Interviewer: The target is the thioredoxin-dependent peroxiredoxin of Candidatus Methanomassiliicoccus intestinalis.

Target sequence: MSDTQLKSGDDAPSFKLDSAEGEISLSDFKKIILYFYSKDNTSGCTKQAVSFNESYESFKKMEYEIIGISKDTVSSHKKFAEKYGLKFHLLSDPDCKTAEAYGVRKEKMMYGKKVMGTVRSAFIIEEGKIVSALYNIKAESSAESVLEALKINE

Starting minibinder: DEIDMLDDLEEYVDDVYKEEGLSRRAYRRILREIRDYKRYGLITFKELFNKVMYIIEEWFKNNQ

This is the structural model for those sequences.
Amino acid sequence: MSDTQLKSGDDAPSFKLDSAEGEISLSDFKKIILYFYSKDNTSGCTKQAVSFNESYESFKKMEYEIIGISKDTVSSHKKFAEKYGLKFHLLSDPDCKTAEAYGVRKEKMMYGKKVMGTVRSAFIIEEGKIVSALYNIKAESSAESVLEALKINE
Amino acid sequence: DEIDMLDDLEEYVDDVYKEEGLSRRAYRRILREIRDYKRYGLITFKELFNKVMYIIEEWFKNNQ
């Protein structure tokens, strides 16, 4: 796990990243559900994206914008979103600078070998501040985990 | 769990290809192994992982 973990009350690390909808910055929206994933079209990342998409209207009613970030290209994001009917923004972080700033890159062990990977994480951000930082969430229940965190912070 | 490990393997393979110079042929062979694993489920994830790591390690050994 990265040494740079965010917590409630921290300033949200800024970003200005490309998407199919153009360049999007942290400051473009007051209320954001931000999540990080490893790669378009993998089994887990697809389940996670669909999870958030199925709850899109719930988050919209609460005035949250959903933003997903991975190192994939804008072209890849566009195809991924079209394939699964995703209604939210996917941003391209090809050098992983934003992922690193949010503390979501770490070394992982598989069968005695080290691989660098993305920690499945989500963040509730309001007016540039971290309201809740959720590290190590499950792919298929990602939106539920965020909704639970929103209820606690009401 | 196994979903997270598979995602991590796919990310790692992509990183090795893009950043470490793994050949396109080796990369496509790995993608086929992963696709077959997902599609047919005839081997365990550990067996898949070992096959993939073998392909990567043999390529770098022979193309140093």

Designer: Every structure and binding outcome here is computed by a predictive model rather than measured.

Interviewer: Does aspartate in place of the binder's Glu47 damage the interface?

Designer: No, predicted binding holds. Neither side chain keeps steady contact with the target, and the starting design remains the running best.

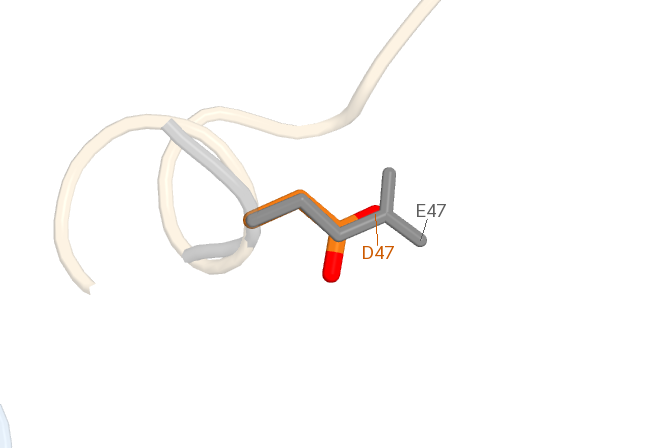
Aspartate in place of Glu47, with the old side chain gray and the new orange; target residues, blue in close-ups, are too distant to appear. In every panel, a dashed line is a polar contact in that particular model; the text goes by what most predictions agree on, which may be fewer bonds.

Interviewer: True or false: asparagine in place of Asp4, with arginine in place of Glu11, would outperform the running best.

Designer: True, predicted binding improves, and both carry forward. Asn4 trades a salt bridge with target Arg120 for a hydrogen bond. Glu11 pairs with target Lys71 and Arg105, whereas Arg11 pairs with Asp72 and hydrogen-bonds to the Ser38 backbone. Either swap could be responsible.

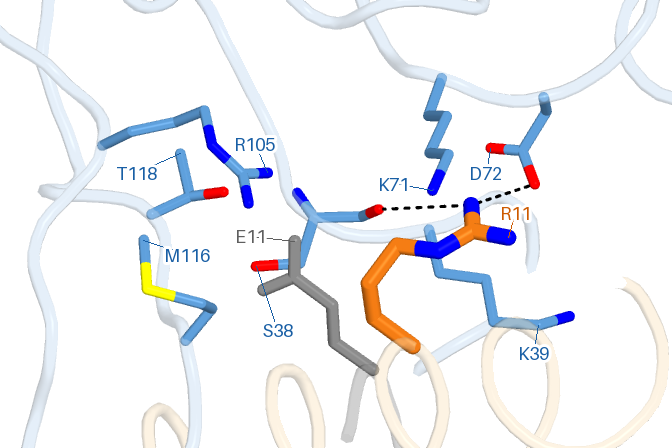
Arginine in place of Glu11, near target Ser38, Lys71, Asp72 and Arg105.

Interviewer: Which way does affinity move with asparagine in place of Asp8 and tryptophan in place of Glu19?

Designer: Sharply downward in the prediction, with no reliable binding arrangement. The two acids form salt bridges with target Lys108 and Lys71 respectively, so removing their charges plausibly costs two anchors.

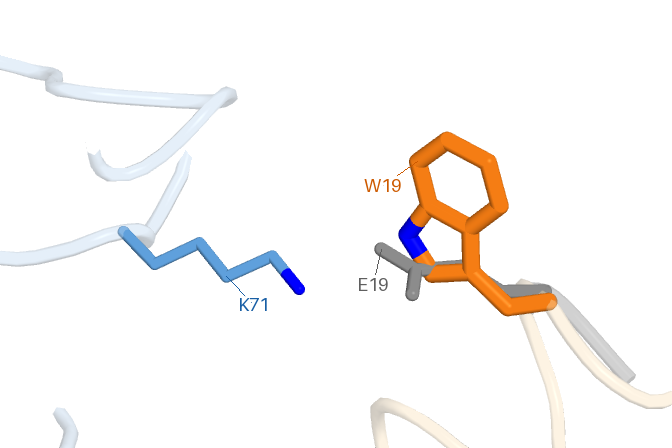
Tryptophan in place of Glu19, overlaid on the earlier pose beside target Lys71.

Interviewer: Briefly: valine in place of Met5, isoleucine in place of Tyr12, and binding?

Designer: Predicted to be badly impaired. The positions still touch target Met110 and Val115 respectively, so the contacts explain little. These smaller, beta-branched side chains may fit less snugly.

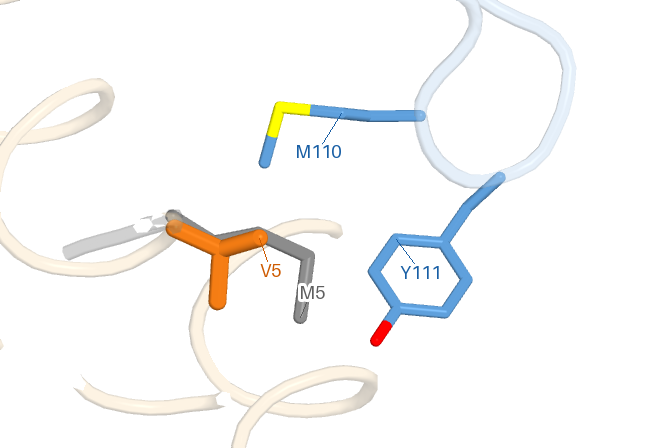
Valine in place of Met5, near target Met110 and Tyr111.

Interviewer: Is the interface harmed by glutamate in place of Arg11 and serine in place of Glu47?

Designer: Yes, predicted binding suffers greatly, and the placement becomes uncertain. Glutamate cannot keep arginine's salt bridge to target Asp72. Still, the starting design docks with Glu11, so Asn4 or the new serine may also matter.

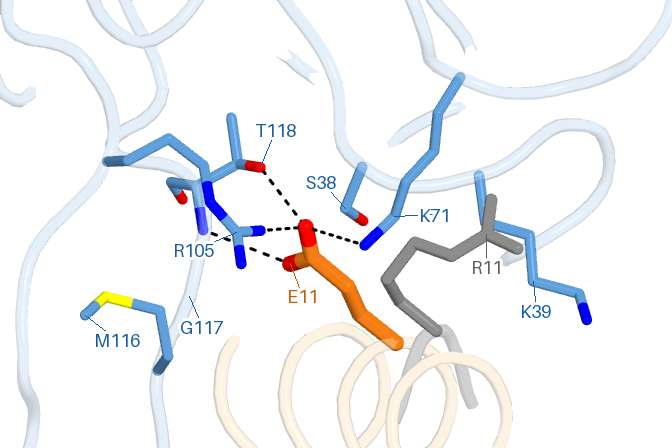
Glutamate in place of Arg11, near target Ser38, Lys71 and Arg105.

Interviewer: True or false: glycine in place of Glu10 would beat the running best.

Designer: False, it is predicted to fall far behind, without a dependable pose. Glu10 rests against target Thr42. Glycine removes that side chain and probably loosens the binder's first helix.

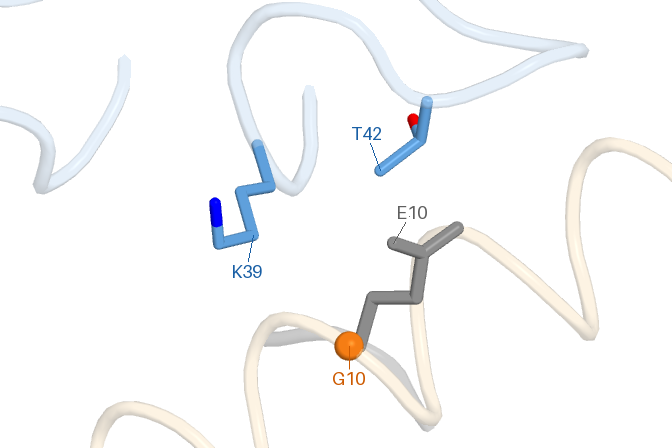
Glycine in place of Glu10, overlaid on the earlier pose near target Lys39 and Thr42.

Interviewer: Where does affinity go with proline in place of Asn4 and methionine in place of Tyr12?

Designer: Steeply down, by prediction, and no convincing complex forms. Proline cannot supply Asn4's hydrogen bond to target Arg120, and methionine removes the ring lying against target Val115. Either loss might matter.

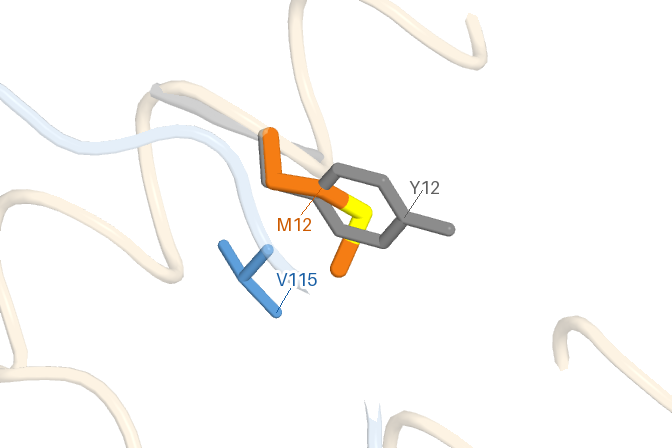
Methionine in place of Tyr12, overlaid on the earlier pose beside target Val115.

Interviewer: In short, what does phenylalanine in place of the binder's Tyr37 do?

Designer: Essentially nothing to predicted binding, so it isn't kept. Neither ring, on the second helix, holds a lasting target contact.

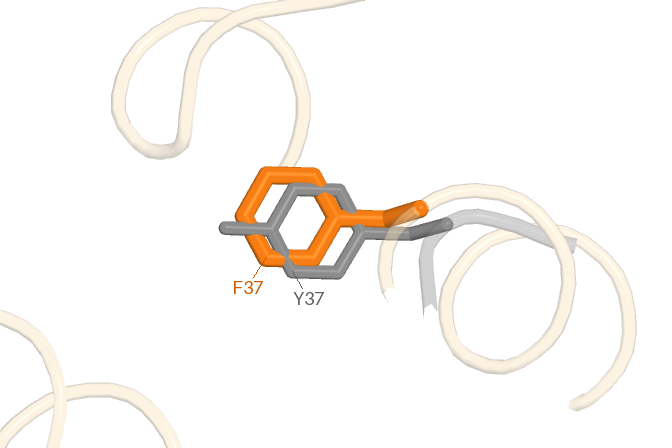
Phenylalanine in place of Tyr37, with no target residue close enough to draw.

Interviewer: Would glutamine in place of Leu6 weaken the interface?

Designer: No, it is predicted to benefit binding, and joins the running best. Both residues only graze target Ser43, but the binder's Ile3 now settles against Ser43 and Gly44, suggesting an indirect gain.

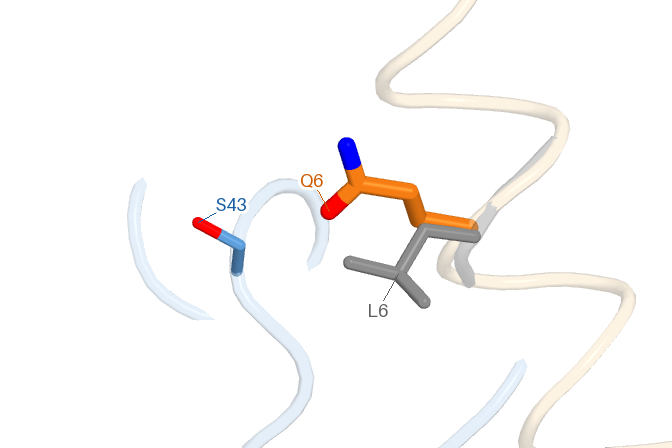
Glutamine in place of Leu6, beside target Ser43.

Interviewer: True or false: lysine in place of Glu20, plus phenylalanine in place of Tyr37, would bind better.

Designer: True in the prediction, and both are kept. Neither position steadily touches the target, so contacts don't explain it. Phe37 alone ties in the earlier design, which tentatively points to Lys20 or the combination.

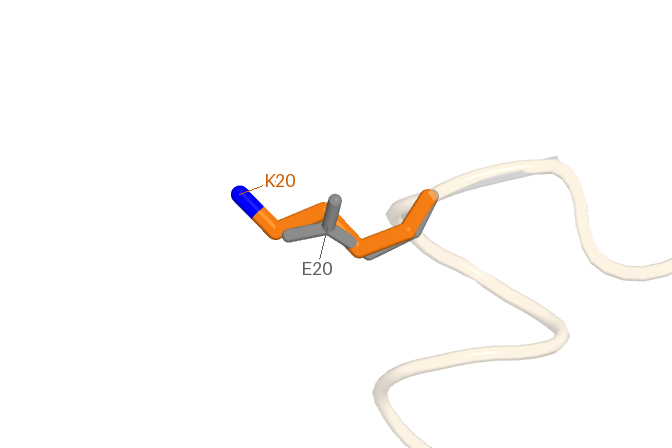
Lysine in place of Glu20, with no target residue close enough to draw.

Interviewer: Which direction does affinity take with asparagine in place of Asp7?

Designer: Far downward, the model predicts. Asp7 hydrogen-bonds to target Thr42 and the backbone of Gly44 and Cys45, and forms a salt bridge with Arg120. Asparagine loses that bridge and the Cys45 hydrogen bond, and the binder's Ile3 loses its contacts. With shape nearly unchanged, the negative charge looks decisive.

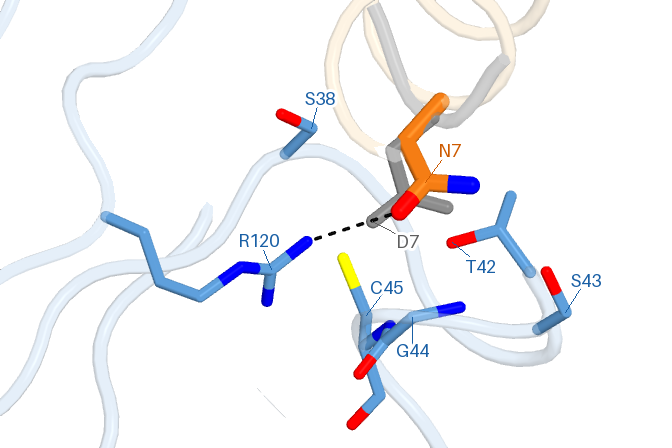
Asparagine in place of Asp7, near target Thr42, Gly44, Cys45 and Arg120.

Interviewer: Briefly: proline in place of Asp15, arginine in place of Lys38, and binding?

Designer: Severely impaired in the model, with no trustworthy pose. Proline removes a salt bridge to target Lys71 and probably distorts the first helix. Lys38 merely brushes target Asn41, though its swap isn't assessed alone.

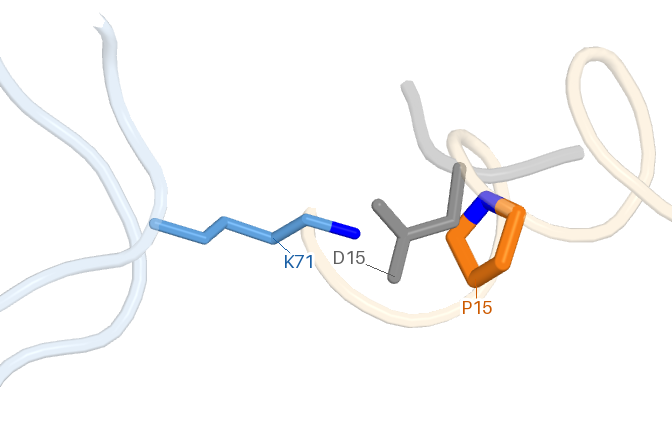
Proline in place of Asp15, beside target Lys71.

Interviewer: Do serine in place of Glu10 and isoleucine in place of Lys46 hurt the interface?

Designer: Yes, predicted binding suffers. Serine scarcely reaches target Thr42, while isoleucine keeps lysine's contact with target Tyr111. Together with the glycine result, that suggests position 10 needs length.

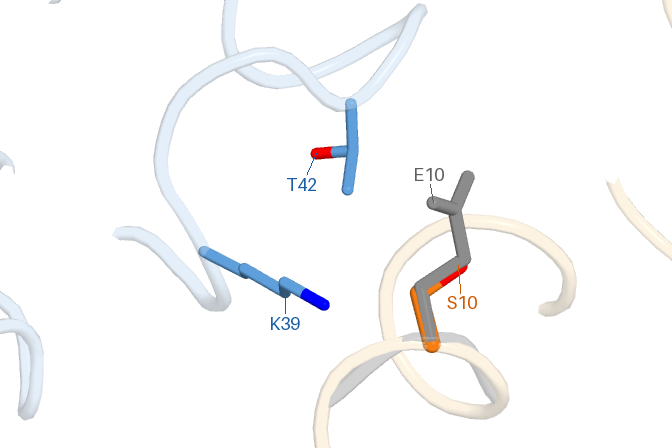
Serine in place of Glu10, near target Lys39 and Thr42.

Interviewer: True or false: tyrosine in place of Phe49, with threonine in place of Glu57, would overtake the running best.

Designer: False, it is expected to underperform. Tyrosine gains a hydrogen bond to target Met110's backbone but loses phenylalanine's packing against Lys113 and Val115. Threonine gives up the salt bridge to Lys113. The new bond apparently cannot repay those losses.

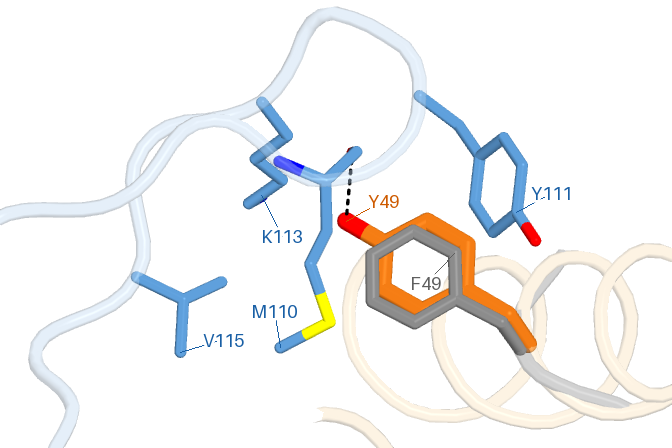
Tyrosine in place of Phe49, near target Met110, Tyr111, Lys113 and Val115.

Interviewer: How does affinity shift with histidine in place of Asp7 and phenylalanine in place of Lys46?

Designer: It is predicted to plunge, leaving the docking unresolved. Histidine is bulkier and lacks the charge that pairs with target Arg120, a likely cause, though the new ring near target Tyr111 could contribute.

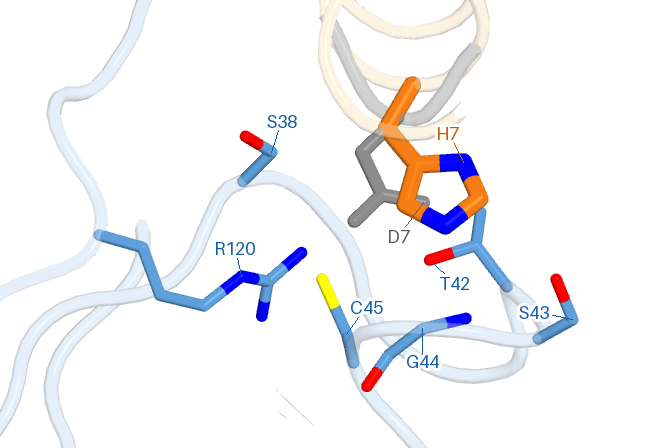
Histidine in place of Asp7, near target Thr42, Gly44, Cys45 and Arg120.

Interviewer: In brief, what about glutamate in place of Asp7 and phenylalanine in place of Tyr12?

Designer: They impair predicted binding. Glutamate keeps the backbone hydrogen bonds and the bridge to target Arg120, but loses the Thr42 hydrogen bond, and the binder's Ile3 disengages. Phenylalanine still touches target Val115. Glutamate may be too long, though the missing tyrosine hydroxyl could also count.

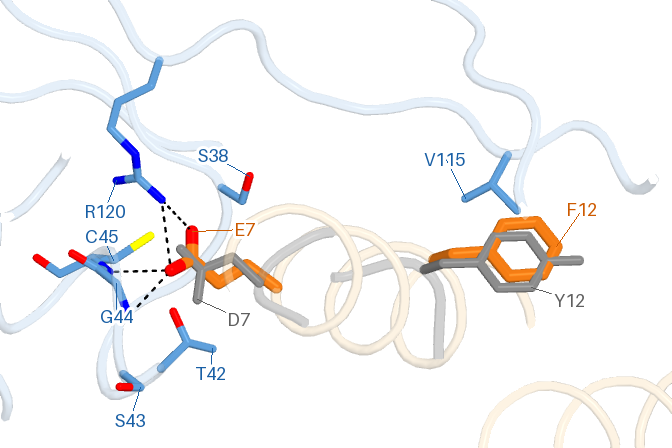
Glutamate in place of Asp7 and phenylalanine in place of Tyr12, near target Thr42, Cys45, Val115 and Arg120.

Interviewer: Does tryptophan in place of both Asp7 and Asn50 damage the interface?

Designer: Yes, heavily in the prediction, and no credible pose emerges. A large, uncharged ring probably cannot fit aspartate's polar niche. Asn50 hardly touches target Tyr111, and its swap's share is unknown.

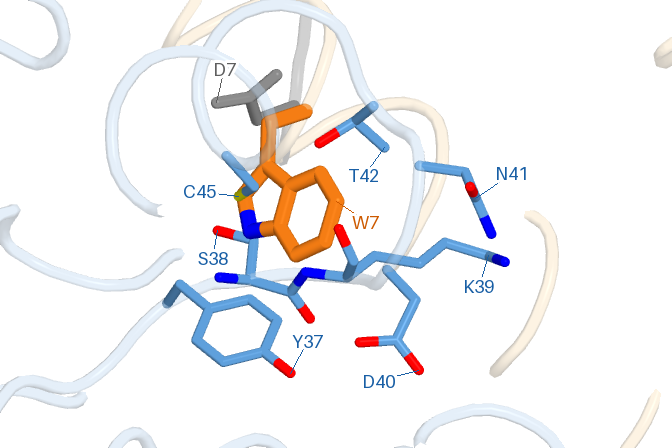
Tryptophan in place of Asp7, overlaid on the earlier pose near target Ser38, Thr42 and Cys45.

Interviewer: True or false: glutamine in place of Lys46 would outdo the running best.

Designer: False, the two are predicted to tie, so lysine stays. Both lie against target Tyr111, suggesting this contact needs no positive charge.

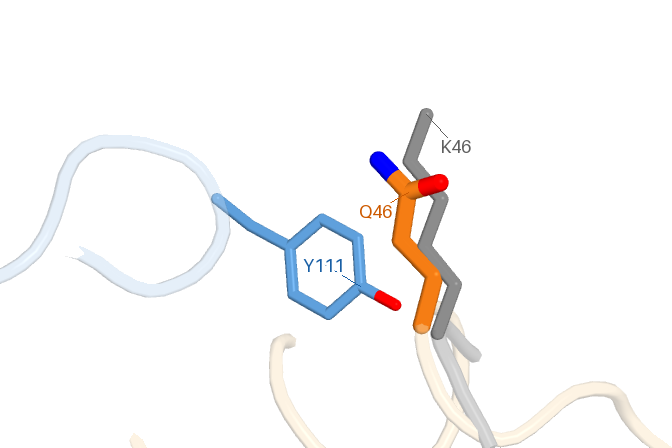
Glutamine in place of Lys46, beside target Tyr111.

Interviewer: Which design is best overall?

Designer: The one carrying Asn4, Gln6, Arg11, Lys20 and Phe37, with a confidently modelled interface and far better predicted binding than the start.

Final sequence: DEINMQDDLERYVDDVYKEKGLSRRAYRRILREIRDFKRYGLITFKELFNKVMYIIEEWFKNNQ

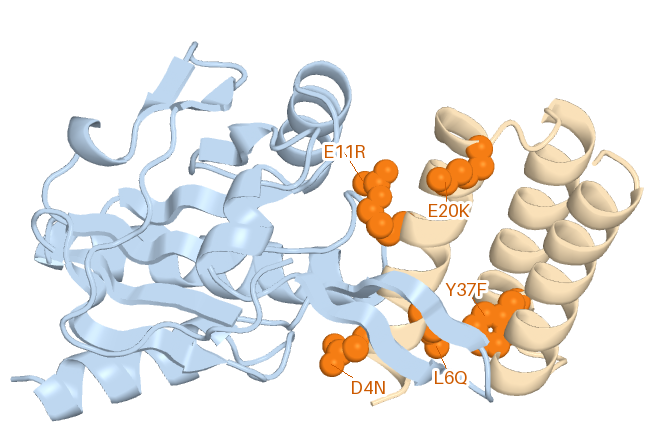
The final complex, with the target pale blue, the binder pale orange and side chains changed from the start as orange spheres.

Interviewer: What does this target want from a binder?

Designer: Most clearly, the predictions favor aspartate at binder position 7, short and negative, meeting target Thr42, Gly44, Cys45 and Arg120. Along that helix they favor Asn4 together with Arg11, which reaches target Asp72, polar Gln6, and a long side chain at 10.

Paired swaps suggest, less firmly, keeping acids at 8, 15, 19 and 57 opposite the target's lysines, and Met5, Tyr12 and Phe49 against its Met110-to-Val115 stretch. Position 46 accepts lysine or glutamine. The predictions argue against glycine or proline at the first-helix positions tried, smaller side chains at those packing sites, and any added bulk or lost charge at position 7.